The target is D-aminopeptidase from Pseudomonadota.

Target sequence: MKNLVQHFLSLQASLPAQGPGFSALIQRDGQTLFELHHGLACLELGVPLTAQSRYYLASESKQFTAACVLDLVRQGAIGLDDDVAPHLPEVRQFGAAISVRQLLNHTSGIPDYFDYLACQLGRHDSDYFDNALLLRLIARMQDLTAPPGSAHAYSNCNYILLAKLVEVLAGRPLAAQARERLFAPLGMHATGFDVDRQAVMPQRARSYSVDPADAGAYRQHLGNANTVGDGGVYACLHDLALWEREWQRQYRDPSSLVRAQLAHTPGADGQSWAYRFGLEQIEHAGRVAVFHGGGLWGFRALLLRVPEAGLSVIQLANIDSCEADEAVWLAAIAADLGA

Starting minibinder sequence: MSKKVKIARLIKIAEEKADEYELFRNVSLKNKFLDILKALEDKELSADELKEEMRKEVLSSEKAGILSGMVNFILMQDPEAREYYSDKYEKVFE

Predicted structure:
């Protein structure tokens, strides 16, 4: 993995030691080949980033939401092609049947709430919002962007709705379901959905943006969203290494939840959509790649796997300039593994 | 029918206003957004047509969703686009 390691070493070299930074991991066949922590978790207090620093995962959280939904599908609590409206009054005004599958793979036609927030007069980055607010907003939307099942359009609303669906079907919040079913069995005790921004979280990294007026300076990025399902997970690199080891093990088992999350749904016109259930799957240089990224505030995250090589790659960052690029990683991986 | 907007107008708005929207603090995606607009400078496109052009330029559906929100924010800064689109998006906020 020489080219991929050199990519991370070059990224480290491009950043000051006293700024925010990133954590990176390369794992192959369940073994850590490379681990790097660079920069500070908290600039104000001079706290370094470590394997225990907890990063906000943003949309990477969707993989855990999807796993909880599929676990309930396997238990017979609902079918993938069942209409969600009996459980989710917030979609009834659309006047069309929307299935669990269509929420999972972003073919529901439900608009993204960020499209609406981007249009809200007087909005500030620090405005608080949570799932209760977003569910009320969804219930007031009148139009789908397309008929359900007819087009792929990524929408965070789908995963806000799935978070509520888990709560309805399991009789407990998504955070509790994910802890019991996903995180606790793997010893991932520093991982969970953040349901209360006022609660103390040990080892919480702060996030930062580059100052647009001074490229050598940083600003705190203090967001105030408290959403769950489309985002909301904090995790440390140590815990994600445990998750990736189990992810690769499950990938080899055709009956696993991981393989269920990668199920293909053909489009009505023969389209093949890269997005599966909380994960994206493509082919690159003759190999399957499975990934999902996340970005909000100053946090950036990417998890990418090449399961045919037993390879998992992770970058977590608390500075908005450290956006990981799937294409750059895939090019380095292809060079390292050979076409 | 969707209203078409001159991309040249949106470029100027994006260069002046992008930093007011938190998703534009993704410097890599902001730069990509601006580059795509500049490549389309001579065109008029609807919101949906512009979002499709944005989607074509990324591997990730998640990043395509961020670019979609960027389109909406910039459109709401243009007076003609705002007049056409505001009723659809604003009334959910009361």
């Amino acid at each position: 993995m020489k080219n991929l390691v050199q990519h991370f070493l070059s990224l480290q070299a491009s950043l000051p030691a006293q700024g925010p930074g990133f954590s990176a991991l390369i794992q192959r066949d369940g073994q850590t080949l490379f681990e790097l922590h660079h920069g500070l978790a908290c600039l104000e207090l001079g706290v370094p980033l470590t394997a225990q620093s907890r990063y906000y995962l943003a949309s990477e959280s969707k993989q855990f939401t999807a796993a909880c939904v599929l676990d309930l599908v396997r238990q017979g609590a609902i079918g993938l092609d069942d209409d969600v409206a009996p459980h989710l009054p917030e979609v009834r005004q659309f006047g069309a049947a929307i299935s669990v599958r269509q929420l999972l793979n972003h073919t529901s036609g439900i608009p993204d709430y960020f499209d609406y927030l981007a249009c809200q007069l007087g909005r500030h980055d620090s405005d608080y919002f949570d799932n209760a607010l977003l569910l009320r907003l969804i219930a007031r939307m009148q139009d789908l962007t397309a008929p359900p099942g007819s087009a792929h359009a990524y929408s965070n609303c789908n995963y806000i709705l799935l978070a509520k669906l888990v709560e309805v079907l399991a009789g407990r919040p998504l955070a509790a379901q994910a802890r019991e079913r996903l995180f606790a069995p793997l010893g991932m005790h520093a991982t969970g959905f953040d349901v209360d921004r006022q609660a103390v979280m040990p080892q919480r990294a702060r996030s930062y943006s580059v100052d647009p007026a001074d490229a050598g300076a940083y600003r705190q990025h203090l967001g105030n969203a408290n959403t769950v399902g489309d985002g909301g997970v904090y995790a440390c690199l140590h815990d994600l290494a445990l998750w990736e080891r189990e992810w690769q093990r499950q990938y080899r088992d055709p009956s696993s939840l991981v393989r269920a999350q990668l199920a293909h749904t053909p489009g009505a016109d023969g389209q093949s959509w890269a997005y599966r259930f909380g994960l994206e799957q493509i082919e690159h240089a003759g190999r399957v790649a499975v990934f999902h990224g996340g970005g909000l505030w100053g946090f950036r995250a990417l998890l990418l796997r090449v399961p045919e090589a037993g390879l998992s790659v992770i970058q977590l960052a608390n500075i908005d300039s450290c956006e990981a690029d799937e294409a750059v990683w895939l090019a380095a991986i292809a060079a390292d593994l050979g076409a | 029918m969707s209203k078409k907007v001159k991309i040249a107008r949106l470029i100027k708005i994006a260069e002046e206003k992008a930093d007011e929207y938190e998703l534009f603090r993704n410097v890599s995606l902001k730069n990509k957004f601006l580059d795509i607009l500049k490549a389309l400078e001579d065109k008029e496109l609807s919101a949906d047509e512009l979002k499709e052009e944005m989607r074509k330029e990324v591997l990730s559906s998640e990043k395509a969703g961020i670019l979609s929100g960027m389109v909406n924010f910039i459109l709401m800064q243009d007076p003609e686009a705002r007049e056409y689109y505001s009723d659809k998006y604003e009334k959910v906020f009361e």

Every structure here is computed, and each effect on binding comes from a calculated assessment of the interface rather than an experiment.

How do the binder edits L59Q, S60P, K63F and K88Q affect the starting design?

Prediction: The mutant ranks far worse, so the starting design remains the current lead. Binder K63 originally forms salt bridges with target E323 and E326, while binder L59 rests against target A327 and binder S60 hydrogen-bonds to target E280. The edits remove those side chains, but the mutant cannot be placed reliably, leaving the cause uncertain.

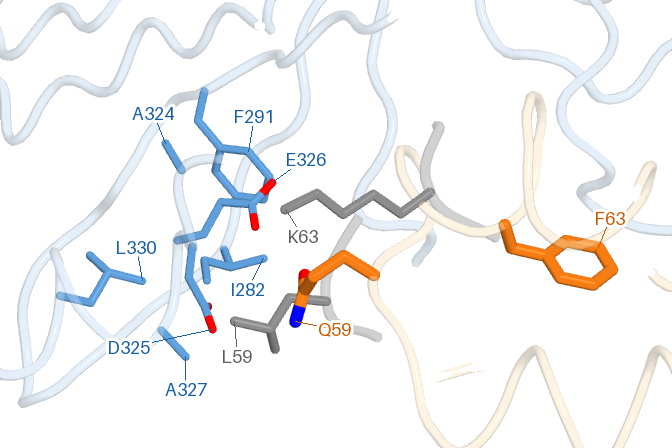
K63F and L59Q, overlaid on the earlier pose near target E326 and A327, with old side chains gray, new ones orange and target residues blue. In every panel, a dashed line is a polar contact in that particular model; the discussion ignores those that don't recur across predictions.

What happens with E62D and R82K?

Prediction: The modelled interface is about as good, and neither edit is kept. In binder helix 4, the shorter D62 hydrogen-bonds to target S59 and retains target Y154 but loses target H292. Binder K82 gives up the arginine's contact with target L121. Gains and losses may balance.

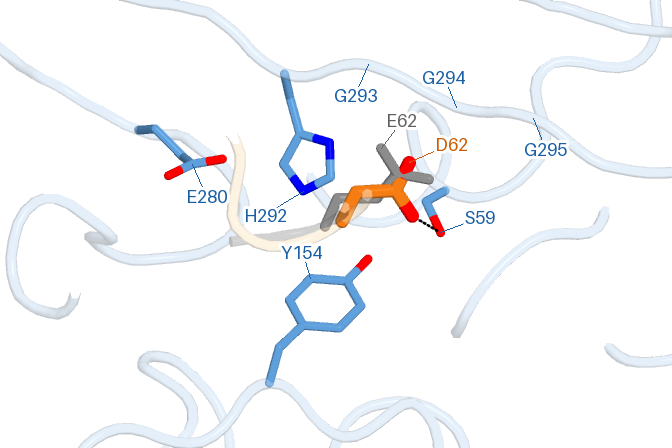
E62D beside target S59, Y154 and H292.

How does a mutant with L59N, F73Y, M76L and R82I fare?

Prediction: The modelled interface deteriorates sharply, and the current lead stands. The original side chains lie against target A327, A118, C119 and L121, respectively. Added polarity at binder positions 59 and 73 may suit the target's alanines poorly, but without a dependable pose this is conjecture.

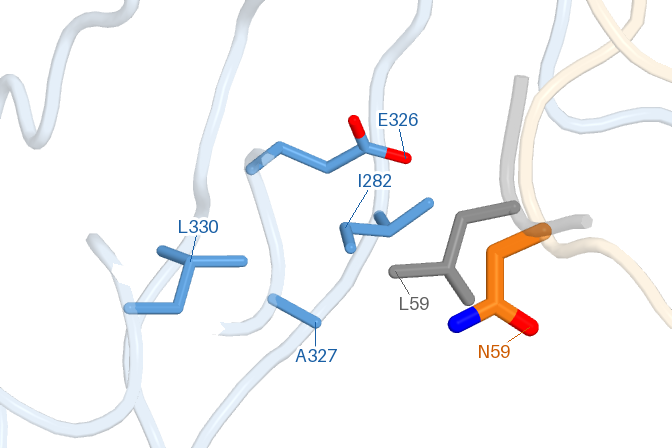
L59N near target I282, E326, A327 and L330.

What is the effect of E20R with K88V?

Prediction: The ranking hardly moves, and both edits are dropped. Binder position 20 has no lasting target contact either way. In binder helix 5, V88 reaches target P111 and D143 and makes a backbone hydrogen bond to target Y116, which the lysine only grazes. Losses elsewhere, including binder R82's contact with target L121, may offset this.

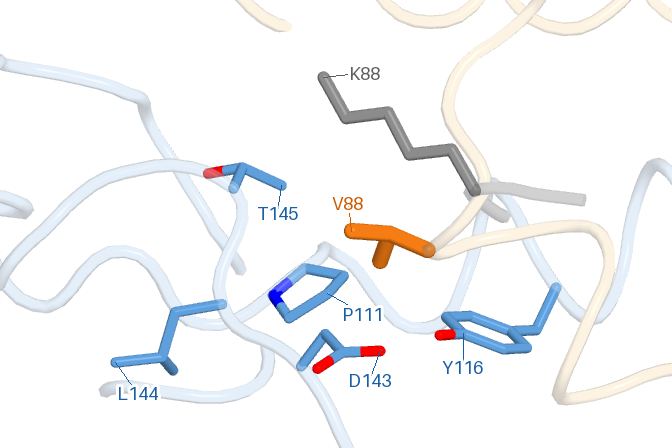
K88V near target P111, Y116 and D143, with the old binder overlaid on the new pose.

What follows from S61P and S68N?

Prediction: The modelled interaction gets weaker, so the current lead stays. Binder S61, early in helix 4, hydrogen-bonds to target H152 and E280. Proline still touches both, but it has neither a hydroxyl nor a backbone NH to donate, a likely reason for the decline. Binder position 68 only brushes target D115 in either form.

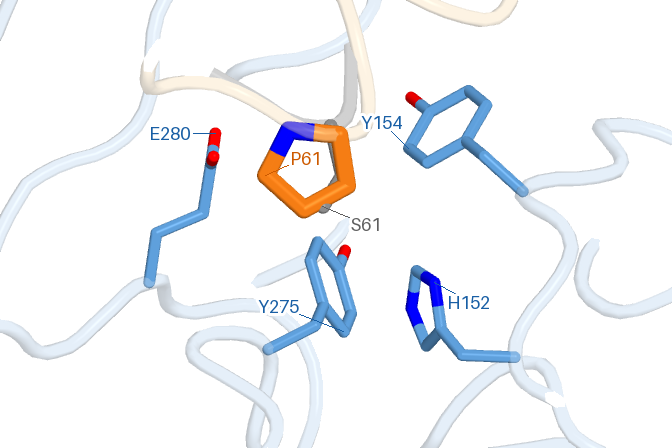
S61P among target H152, Y154, Y275 and E280.

How does the design respond to G65A and G69S?

Prediction: The modelled interface improves, and this mutant becomes the current lead. In binder helix 4, the methyl of A65 settles against target Y154, which glycine scarcely reaches. Binder S69 offers target D115 a side-chain hydrogen bond in place of a backbone one. Replacing glycines may also steady the helix, though the two contributions cannot be separated.

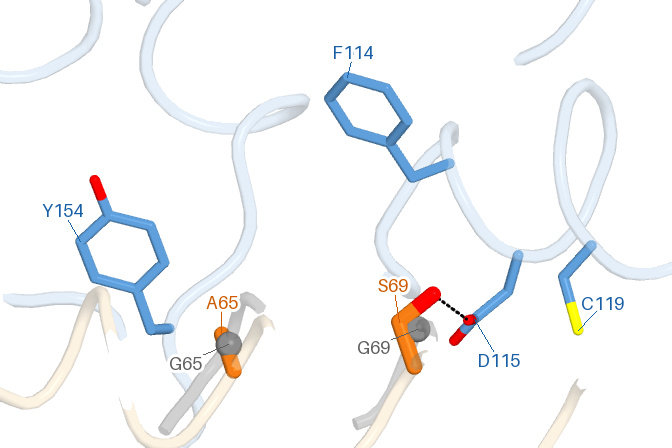
G65A and G69S near target Y154 and D115.

What do E22F, L59M and E62A do?

Prediction: This combination is expected to reduce affinity and is discarded. Binder F22 trades a hydrogen bond to target H221 for contacts with target L117, G122 and L296. Binder M59 exchanges target E326 for L330. Binder A62 keeps target Y154 but loses target S59 and H292, so underfilling that polar site may outweigh any gains.

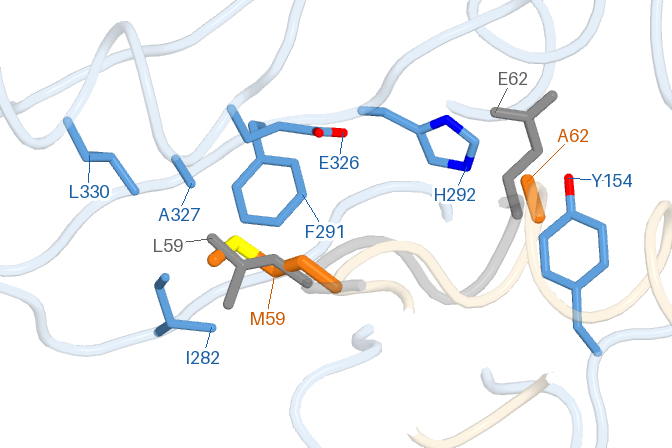
L59M and E62A near target A327, L330, Y154 and H292.

Where does a mutant with E62S and Y89L rank?

Prediction: It ranks worse, leaving the current lead in place. Binder S62, like alanine, retains only target Y154. In binder helix 5, L89 largely loses the tyrosine's contact with target Y116. Both smaller side chains cover less of the target, and either could be responsible.

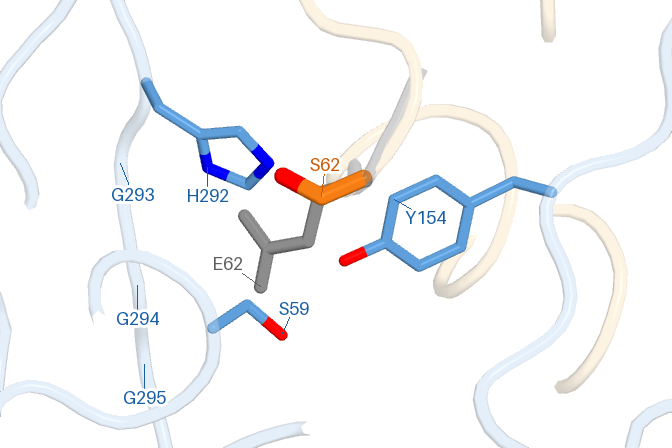
E62S beside target S59, Y154 and H292.

What comes of S28A, K63Q, N72F and F93M?

Prediction: The modelled interface deteriorates, and none is retained. Binder A28 loses touch with target E323, and neutral Q63 forfeits the salt bridges to target E323 and E326. Binder F72 leans on target D115 without asparagine's hydrogen bond. Binder M93 keeps target Y116 and meets Q120 but leaves L117, L121 and L137. Lost charge pairing and reduced hydrophobic contact are both plausible causes.

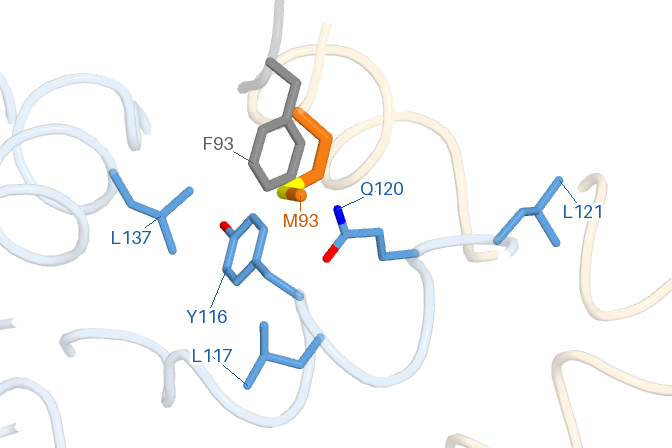
F93M near target Y116, L117, Q120, L121 and L137.

How do R25W, S28K and K63G perform together?

Prediction: Affinity is expected to stay much the same, and the current lead is unchanged. In a binder loop, W25 swaps a salt bridge with target D125 for contacts with target P212 and D320 and a backbone hydrogen bond to target R300. Binder positions 28 and 63 disengage, while binder F24 newly meets target F114 and L296. The added packing may compensate, so K63's salt bridges appear dispensable in this setting.

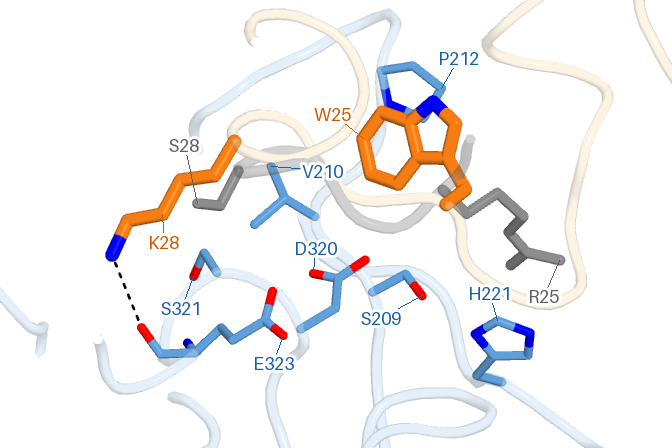
R25W and S28K near target P212, H221, D320 and E323.

What results from R25S, S60K, M76P and F93Q?

Prediction: The modelled interaction gets much weaker, and the mutant is set aside. Binder K60 gains a salt bridge with target E326, but binder S25 loses the one with target D125. Polar Q93 of the binder abandons the hydrophobic patch around target Y116 and L137. Binder P76 makes no contact and may distort helix 4. The whole pose shifts, making blame hard to assign.

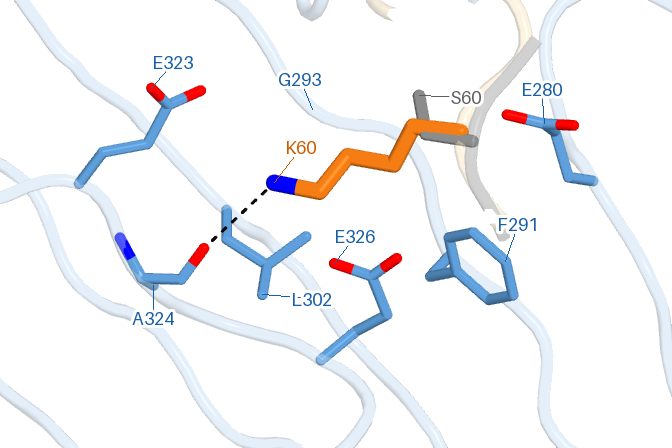
S60K near target F291, A324 and E326.

What about Y21D, S69R and N72K?

Prediction: The mutant ranks about level with the current lead and does not replace it. Binder D21 loses the tyrosine's contact with target A118. Binder R69 lies against target F114 instead of hydrogen-bonding to target D115, while binder K72 forms a salt bridge with that aspartate, perhaps making up the difference.

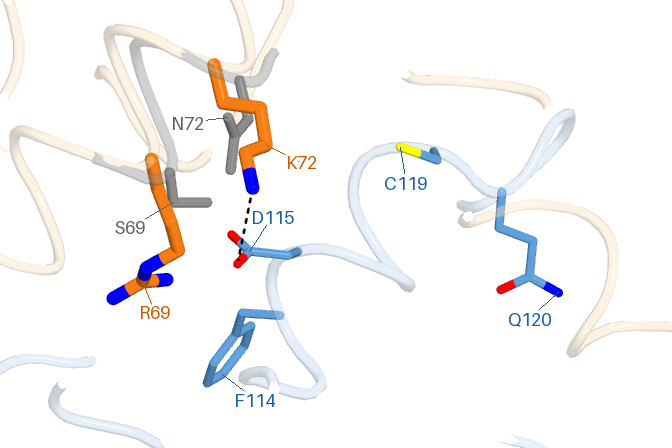
S69R and N72K beside target F114 and D115.

How do E22I, I74V, D87E and K88F affect the design?

Prediction: They are expected to enhance affinity, and all four enter the current lead. In a binder loop, I22 gives up a hydrogen bond to target H221, but it removes a negative charge near target D125 and nestles against hydrophobic target F114 and L296. Binder F88 reaches target P111 and D143, where lysine has no lasting contact. Binder positions 74 and 87 stay clear of the target, so 22 and 88 are the likelier contributors.

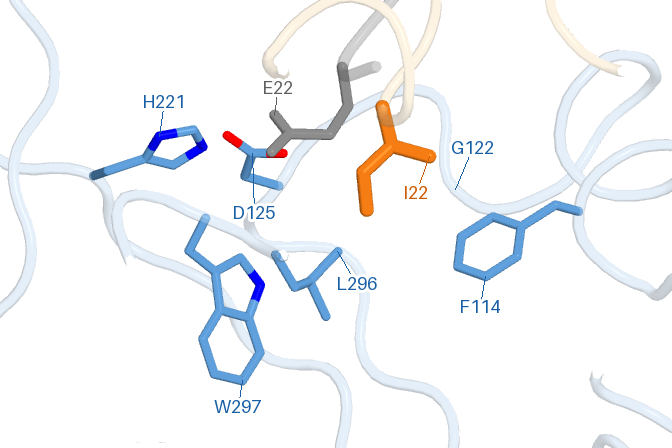
E22I near target F114, D125, H221 and L296.

What is the outcome of N72M, M76F and Q77R?

Prediction: The modelled interaction gets stronger, making this mutant the current lead. All three edits lie in binder helix 4. M72 replaces a hydrogen bond to target D115 with packing, and F76 covers target A118 and C119 as methionine does, now with a rigid ring. R77 reaches the backbone of target A118 with a hydrogen bond that glutamine lacks. A closer fit along this target helix may explain the shared gain.

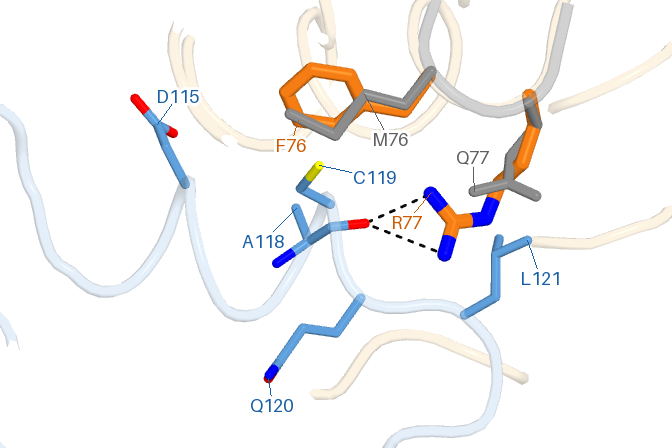
M76F and Q77R beside target A118 and C119.

How does a mutant with I22E, S69G, R77Q and F88K compare?

Prediction: It ranks far worse, and these reversions are not kept. Binder E22 gains hydrogen bonds but leaves target F114 and L296 and again puts a like charge beside target D125. Binder G69 and Q77 lose their hydrogen bonds to target D115 and A118, and binder K88 withdraws from target P111, D143 and T145. This supports the four replaced residues as a group, without singling one out.

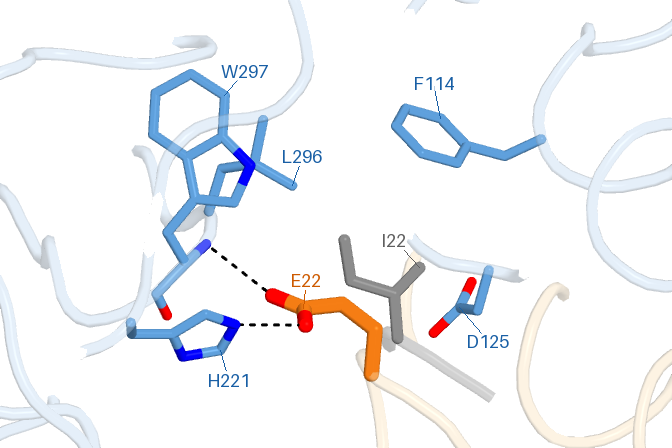
I22E near target F114, D125, H221 and L296.

The best design overall ranks far better than the start and has a confidently predicted interface. It carries E22I, G65A, G69S, N72M, I74V, M76F, Q77R, D87E and K88F.

Final sequence: MSKKVKIARLIKIAEEKADEYILFRNVSLKNKFLDILKALEDKELSADELKEEMRKEVLSSEKAAILSSMVMFVLFRDPEAREYYSEFYEKVFE

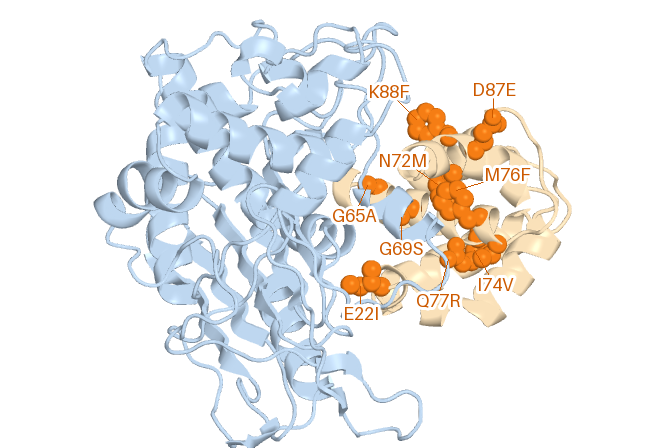
The final complex, with the target pale blue, the binder pale orange and side chains that differ from the start as orange spheres.

The predictions favor broad hydrophobic coverage of the target's F114–C119 helix and its surroundings. Binder Y21, L23, M72, F73, F76, Y89, V92 and F93 supply it, with isoleucine at 22 against target F114 and L296 and an aromatic ring at 88 against target P111. Hydrophobicity alone does not guarantee a gain, since the mutants containing F22 or V88 fail to improve.

They also favor well-placed polar groups on the binder: serine at 61 for target E280, an acidic residue at 62 near target Y154, a donor at 69 or 72 for target D115, and arginine at 77 for the backbone of target A118. A small alanine at 65 fits against target Y154. Positive charges at 25 and 63 complement target D125, E323 and E326, although other packing may substitute.

Because every edit is tested alongside others, the cautions are inferences. The predictions disfavor an acid at binder position 22, proline at 60, 61 or 76, alanine or serine at 62, polar replacements for L59, and loss of the aromatic rings at 89 and 93.